The binder covers a patch of Saccharomonospora acyl carrier protein where a helix exposes leucines among acidic and polar side chains, with charged loops on either side. The binder is an 88-residue miniprotein that meets this surface mainly through its third and fourth helices.

Target sequence: MTTFGLEDLKRLLTSDSNTGDGSEITESSLTDEFTELGYDSLALLELVSKVEREFGIKLPDDALENMLTPKSTVDYISARIAEKEENRT

Starting binder: SRAALAALSTPEERRAFLRRARNFVRRAGRLLREERERAEAEGGATPRDVAEHVDRTLRLIRLALLRAPGGLFDEEEADRIVDRLGRQ

This is the structural model for those sequences.
């Protein structure tokens, strides 16, 4: 069963953009806004692209509105993946 | 935005602001090119499928421009940038 967690988020945020190295994203910073952690809106859009490619999903046009913190992002993407798994059955 | 630029008091601050805006747009253009190329490389993708993906990517870029830190872009600037990127 495919899932998306904090380690997936950290990995994808560090892969090939001018973002931070992911070390700011921990269990203690999950509710901090990405801007406070050094990630701008374009870094988050790059994340959307990588998630869609790796997990075979398409996020809606308003995805960035749901991705203000690491926690909301993990919850949001996990829910999108679960919806895809449910629709397969 | 012009309003945020006008609030800066020194030429160096204004140059740094403009440099950040240019770099943000360059990153957005790179993302659009990469997304177009990926859509074109997908097996079975039609020209319509690619155009729809590019249009969606441009909508997301517009939102990202409006969320750029430091007030780099207002709505009119974001619309002009998206229009320009979409013509490439």
């Amino acid at each position: 069963m495919t899932t998306f967690g904090l380690e997936d988020l950290k990995r994808l945020l560090t892969s090939d953009s001018n973002t931070g190295d992911g070390s700011e994203i921990t269990e203690s910073s999950l509710t901090d806004e990405f801007t406070e952690l050094g990630y701008d809106s374009l870094a988050l859009l790059e994340l959307v692209s990588k998630v869609e490619r790796e997990f075979g999903i398409k996020l809606p046009d308003d995805a960035l509105e749901n991705m203000l913190t690491p926690k909301s992002t993990v919850d949001y993407i996990s829910a999108r993946i679960a919806e895809k798994e449910e629709n397969r059955t | 935005s012009r309003a945020a630029l006008a609030a800066l008091s020194t030429p160096e601050e204004r140059r740094a602001f403009l440099r950040r805006a240019r770099n943000f747009v360059r990153r957005a253009g790179r993302l659009l090119r990469e997304e177009r190329e990926r859509a074109e490389a997908e097996g079975g993708a039609t020209p319509r499928d690619v155009a729809e993906h590019v249009d969606r990517t441009l909508r997301l870029i517009r939102l990202a421009l409006l969320r750029a830190p430091g007030g780099l872009f207002d709505e009119e600037e974001a619309d002009r940038i998206v229009d320009r990127l979409g013509r490439q």

All structures here, and all verdicts on whether binding rises, falls or holds steady, come from computation rather than experiment. Each round mutates the working design, the best binder so far, and is compared with it.

What does G43P+P47E+I81V do to the starting binder? It is predicted to leave binding about the same, so the working design stands. These positions, in a loop, helix 4 and helix 5, make no lasting contact with the target before or after.

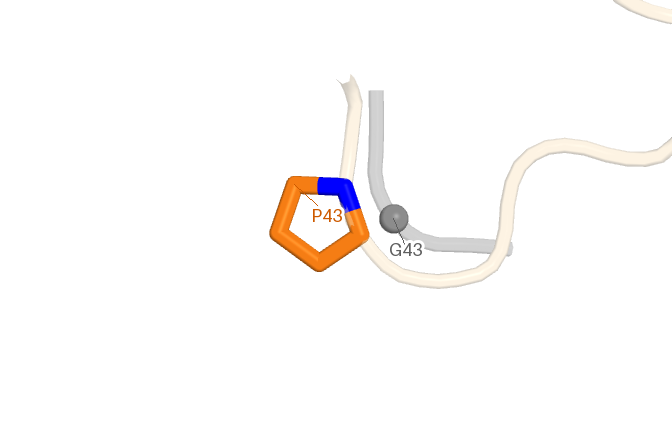
G43P, with no target residue near enough to draw; close-ups show old side chains in gray, new ones in orange and target residues in blue. Dashes in these pictures mark polar contacts in a single prediction; the text counts only contacts that most of the models share.

How does R59E+R67K, both in helix 4, fare? The pair is predicted to impair binding and is dropped. Binder R59 forms a salt bridge with target D61, which glutamate, itself negative, cannot replace. At 67, arginine grazes target S41, L64 and E65, whereas lysine reaches only S41. The lost bridge is a plausible cause, though the mutations are not separated.

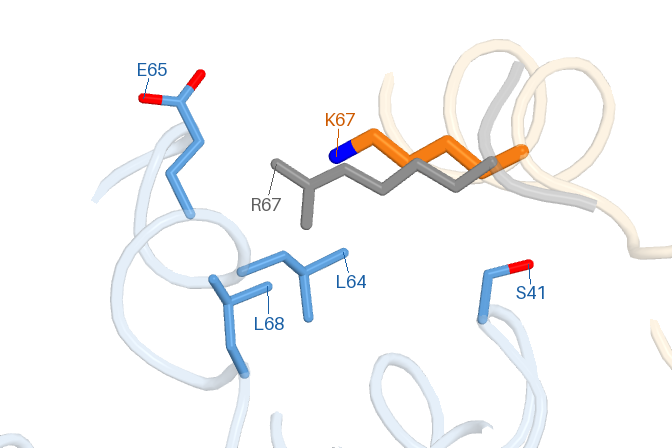
R67K with target S41, L64, E65 and L68.

What about R67L alone? This is predicted to improve binding, and it joins the working design. Leucine settles against target L64, which arginine only brushed. Binder L63 also gains contact with target D62 and L64, and binder A28 with target L42, suggesting a snugger hydrophobic fit.

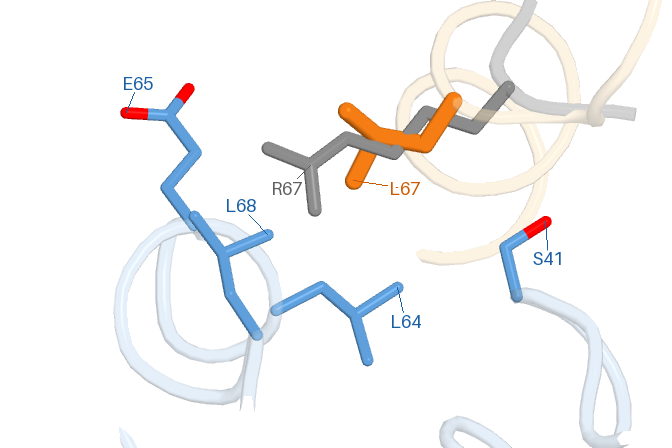
R67L with target S41, L64, E65 and L68.

What follows from A64Y in helix 4? It is predicted to impair binding severely and is discarded. The binder's alanine lies against target S41, with a backbone hydrogen bond between them. With tyrosine, no reliable bound arrangement emerges, probably because the ring cannot fit where the chains approach so closely.

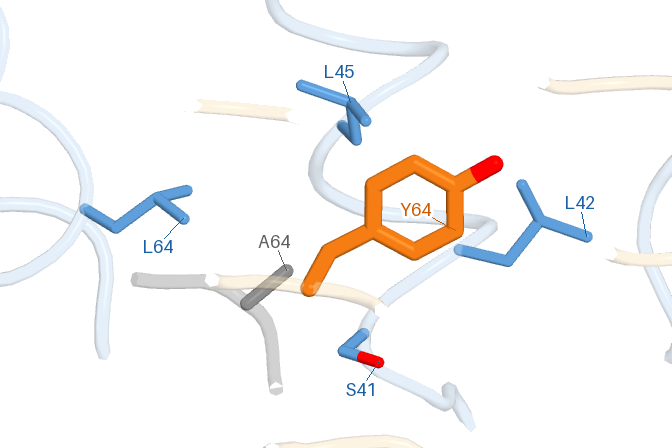
A64Y with target S41, L42, L45 and L64.

How does the binder respond to F24R+L60R? Binding is predicted to be greatly impaired, and neither mutation is kept. In helix 3, R24 retains phenylalanine's contacts with target D40 and L42 and adds a salt bridge to D40. In helix 4, R60 stays against target L45 and D61, adding a bridge to E52 and a hydrogen bond to the L59 backbone. Placing charges against the target's leucines may cost more than these bonds repay.

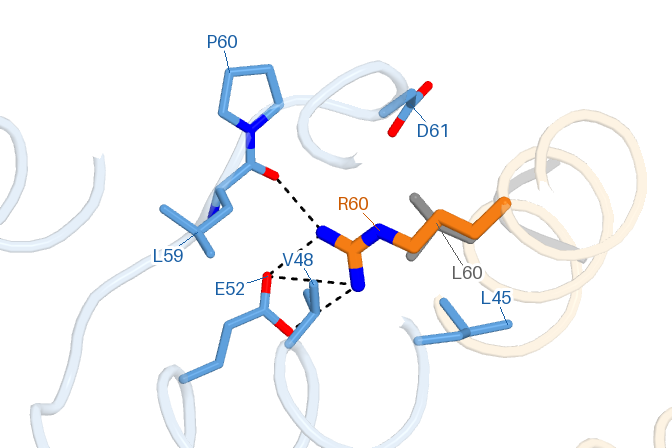
L60R with target L45, E52, L59 and D61.

What is the effect of P69L, in the loop after helix 4? The mutation is predicted to impair binding and is set aside. Proline rests against target D40, while leucine finds no stable partner, and binder A28 loses target L42. Proline's rigidity may help position this loop.

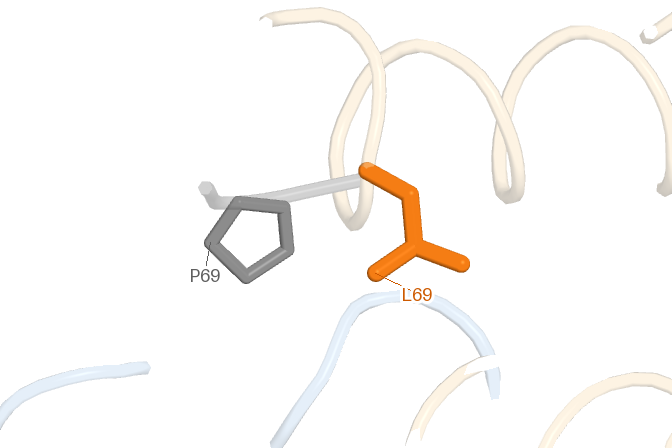
P69L, with the old binder laid onto the new pose and no target residue near enough to draw.

Where does F24L lead? It is predicted to impair binding, so F24 stays. Leucine keeps the contact with target L42 but loses D40, and binder A28 and P69 also lose their target contacts. The broad ring seems to fill this space better than a smaller hydrophobic group.

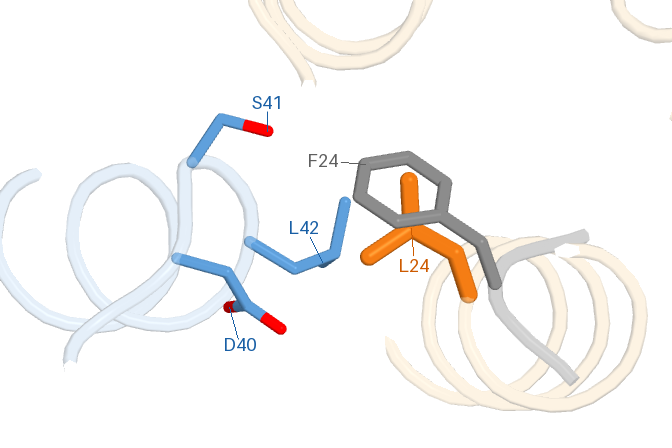
F24L with target D40, S41 and L42.

What comes of L31F+R38L+L65M? Together they are predicted to improve binding, and all three enter the working design. In helix 3, leucine at 31 touches only target L45, while phenylalanine spans L45, E46 and S49. L38 gives up arginine's hydrogen bond to target S49 but stays against R53 without the clash of positive charges. Position 65, in helix 4, makes no persistent contact either way. Wider coverage and less repulsion could both contribute.

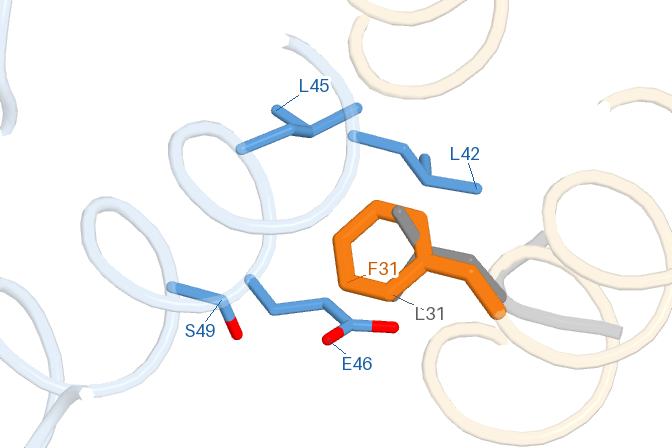
L31F with target L42, L45, E46 and S49.

How does R27E+A68L compare? It is predicted to impair binding and is not adopted. Glutamate at 27, in helix 3, still touches target L42 but loses arginine's salt bridge to D40, likely a poor trade beside an acidic residue. In the loop, A68 skims target S41, and leucine merely skims D40 as well. A new bridge from binder R30 to target E46 apparently does not compensate.

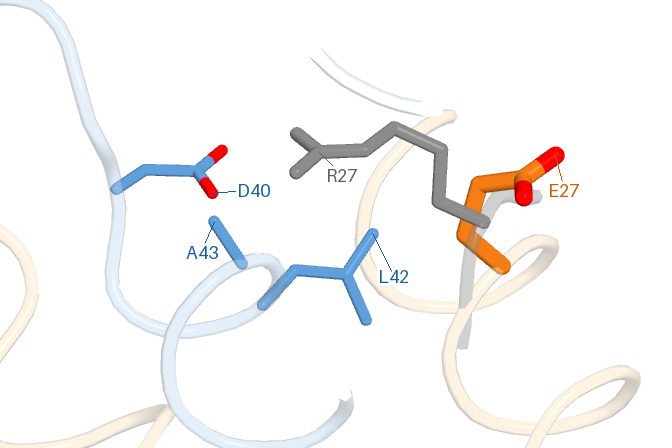
R27E with target D40, L42 and A43.

What happens with A21P+L67R? The combination is predicted to improve binding and becomes the working design. Position 21, in helix 3, has no steady target contact as either residue. The restored R67 now lies against target L64, as leucine did, and also forms a salt bridge with E65. In helix 2, binder R14 gains a bridge to target E24, and R15 a hydrogen bond to the E36 backbone. Since leucine was favored at 67 earlier, the surrounding sequence probably matters, and neither mutation can be credited alone.

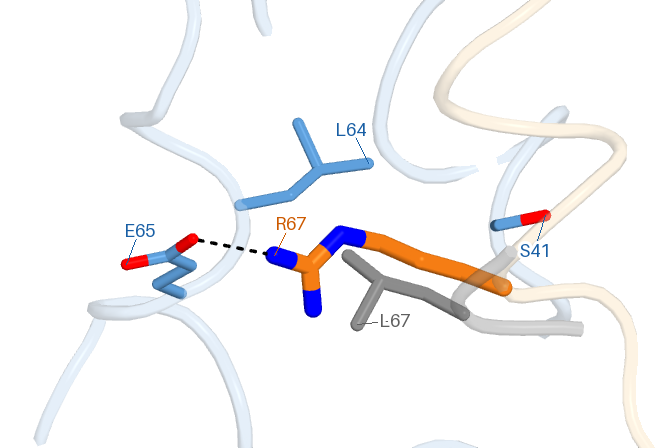
L67R with target S41, L64 and E65.

And L38R+R67M? Binding is predicted to hold roughly steady, so the working design is unchanged. R38 touches target R53 as leucine did, but brings back the like-charge pairing. M67 keeps target L64 and loses the E65 bridge, and the bonds from binder R14 and R15 disappear too. The contacts do not explain why these losses cost so little.

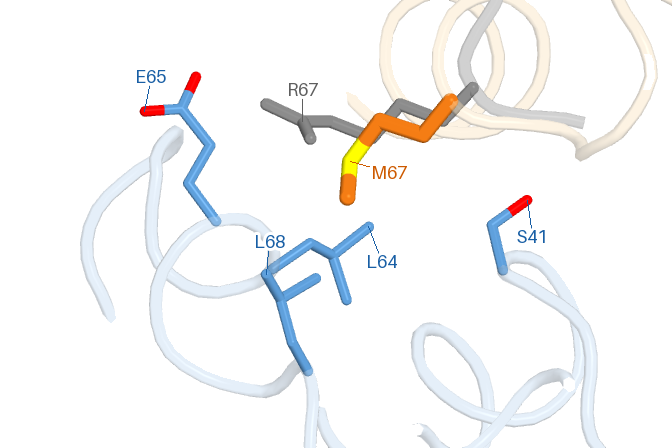
R67M with target S41, L64, E65 and L68.

What does L18N+R27Y+R56A bring? The trio is predicted to impair binding heavily and is rejected. In helix 2, asparagine trades leucine's close contact with target Y39 and D40 for glancing ones. Binder Y27 keeps target L42 but loses N18 and the D40 bridge. In helix 4, alanine gives up arginine's bridge to target E52 and its hydrogen bond to the L59 backbone. The binder shifts and its L60 leaves target L45, perhaps because several anchors go at once.

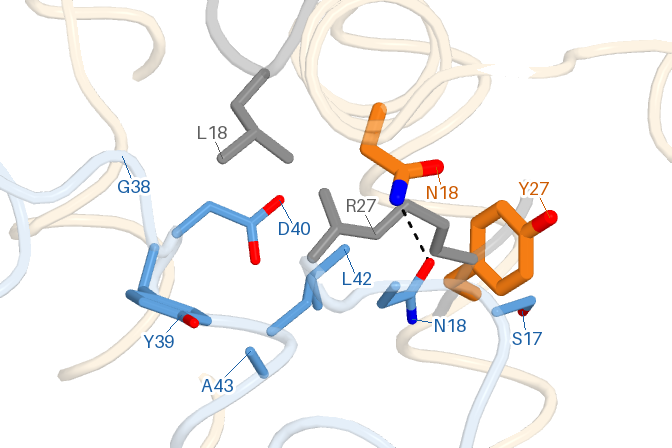
R27Y and L18N with target N18, Y39, D40 and L42.

How about F24L+A28V+R56Y? This set is predicted to impair binding sharply, and none of it is retained. In helix 3, L24 only grazes target L42, where phenylalanine sat firmly, and V28 brushes target L45 instead of L42. Binder Y56 touches target E52, K58, L59 and D61 and keeps the L59 backbone bond, but a hydrogen bond replaces the E52 salt bridge. The binder shifts, again parting its L60 from target L45. F24L was unfavorable alone, so tyrosine's share is uncertain.

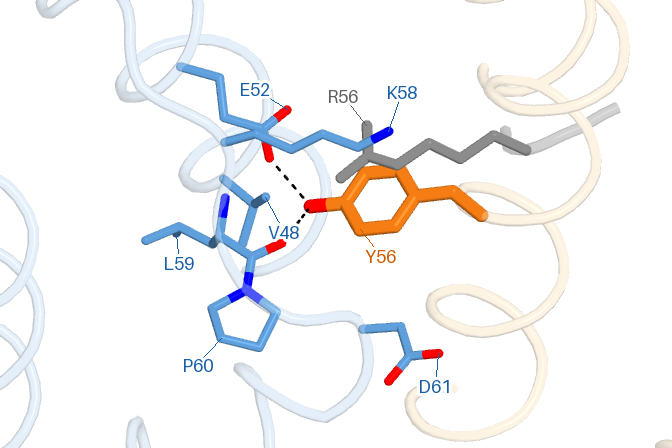
R56Y with target E52, K58, L59 and D61.

What results from R30Q+F31V in helix 3? The pair is predicted to impair binding substantially and is abandoned. Glutamine loses only arginine's faint contact with target N18. Valine keeps target E46 but cannot reach L45 or S49 as the ring does, making it the likelier cause.

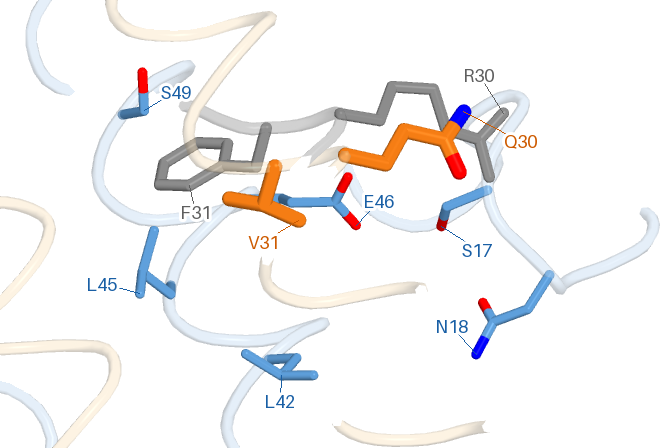
F31V and R30Q with target N18, L45, E46 and S49.

What does R14H+F31V do? It too is predicted to impair binding greatly, leaving the working design as it is. In helix 2, histidine loses arginine's contact with target G20 and its bridge to E24. Binder V31 touches target L42 and E46, again missing L45 and S49. Two large setbacks sharing F31V point toward the ring's importance, though neither isolates it.

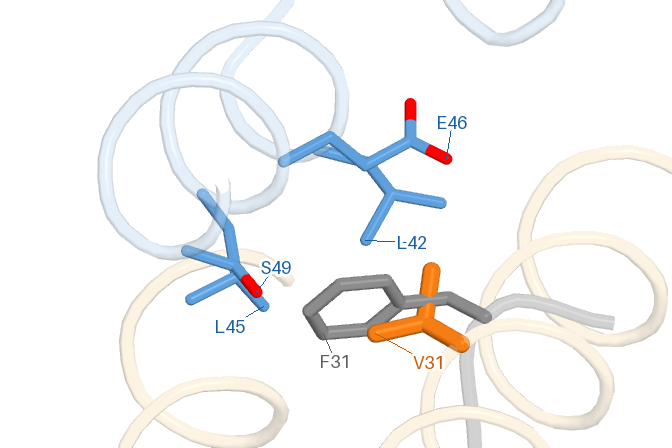
F31V with target L42, L45, E46 and S49.

What does L38F change? It is predicted to leave binding essentially unaltered, so leucine stays. Both side chains lean against target R53, and the larger ring finds no additional partner.

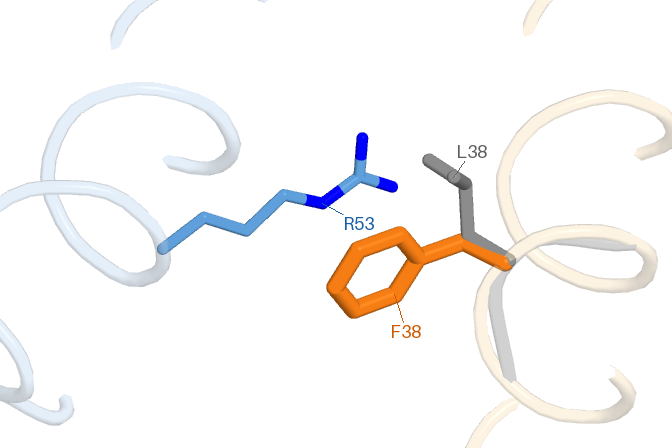
L38F with target R53.

The best design overall carries A21P+L31F+R38L+L65M, with position 67 back at its original arginine. It is predicted to bind far better than the starting binder, and its modelled interface is confident.

Final binder: SRAALAALSTPEERRAFLRRPRNFVRRAGRFLREERELAEAEGGATPRDVAEHVDRTLRLIRLAMLRAPGGLFDEEEADRIVDRLGRQ

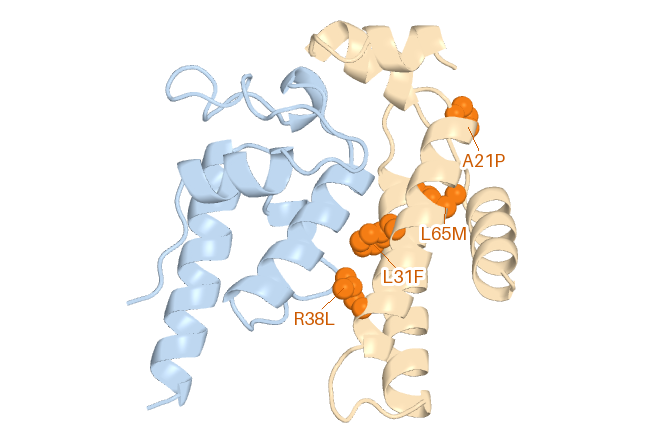
The final complex, with the target in pale blue, the binder in pale orange and side chains that differ from the start as orange spheres.

The predictions favor a hydrophobic center over target L42 and L45, supplied by aromatic rings at binder positions 24 and 31 and leucine at 60. Binder position 64 should stay small against target S41, and proline suits 69. Around this center, they favor arginines at 27, 56 and 59, facing target D40, E52 and D61, although these were changed only alongside other mutations. Binder R14 and L18 extend the interface to target E24 and Y39, with less certain benefit. Position 67 needs a side chain that reaches target L64, whether arginine, leucine or methionine, and 38 is tolerant. The changes to avoid are smaller or charged residues in the hydrophobic center, bulk at 64, and acidic side chains opposite the target's aspartates.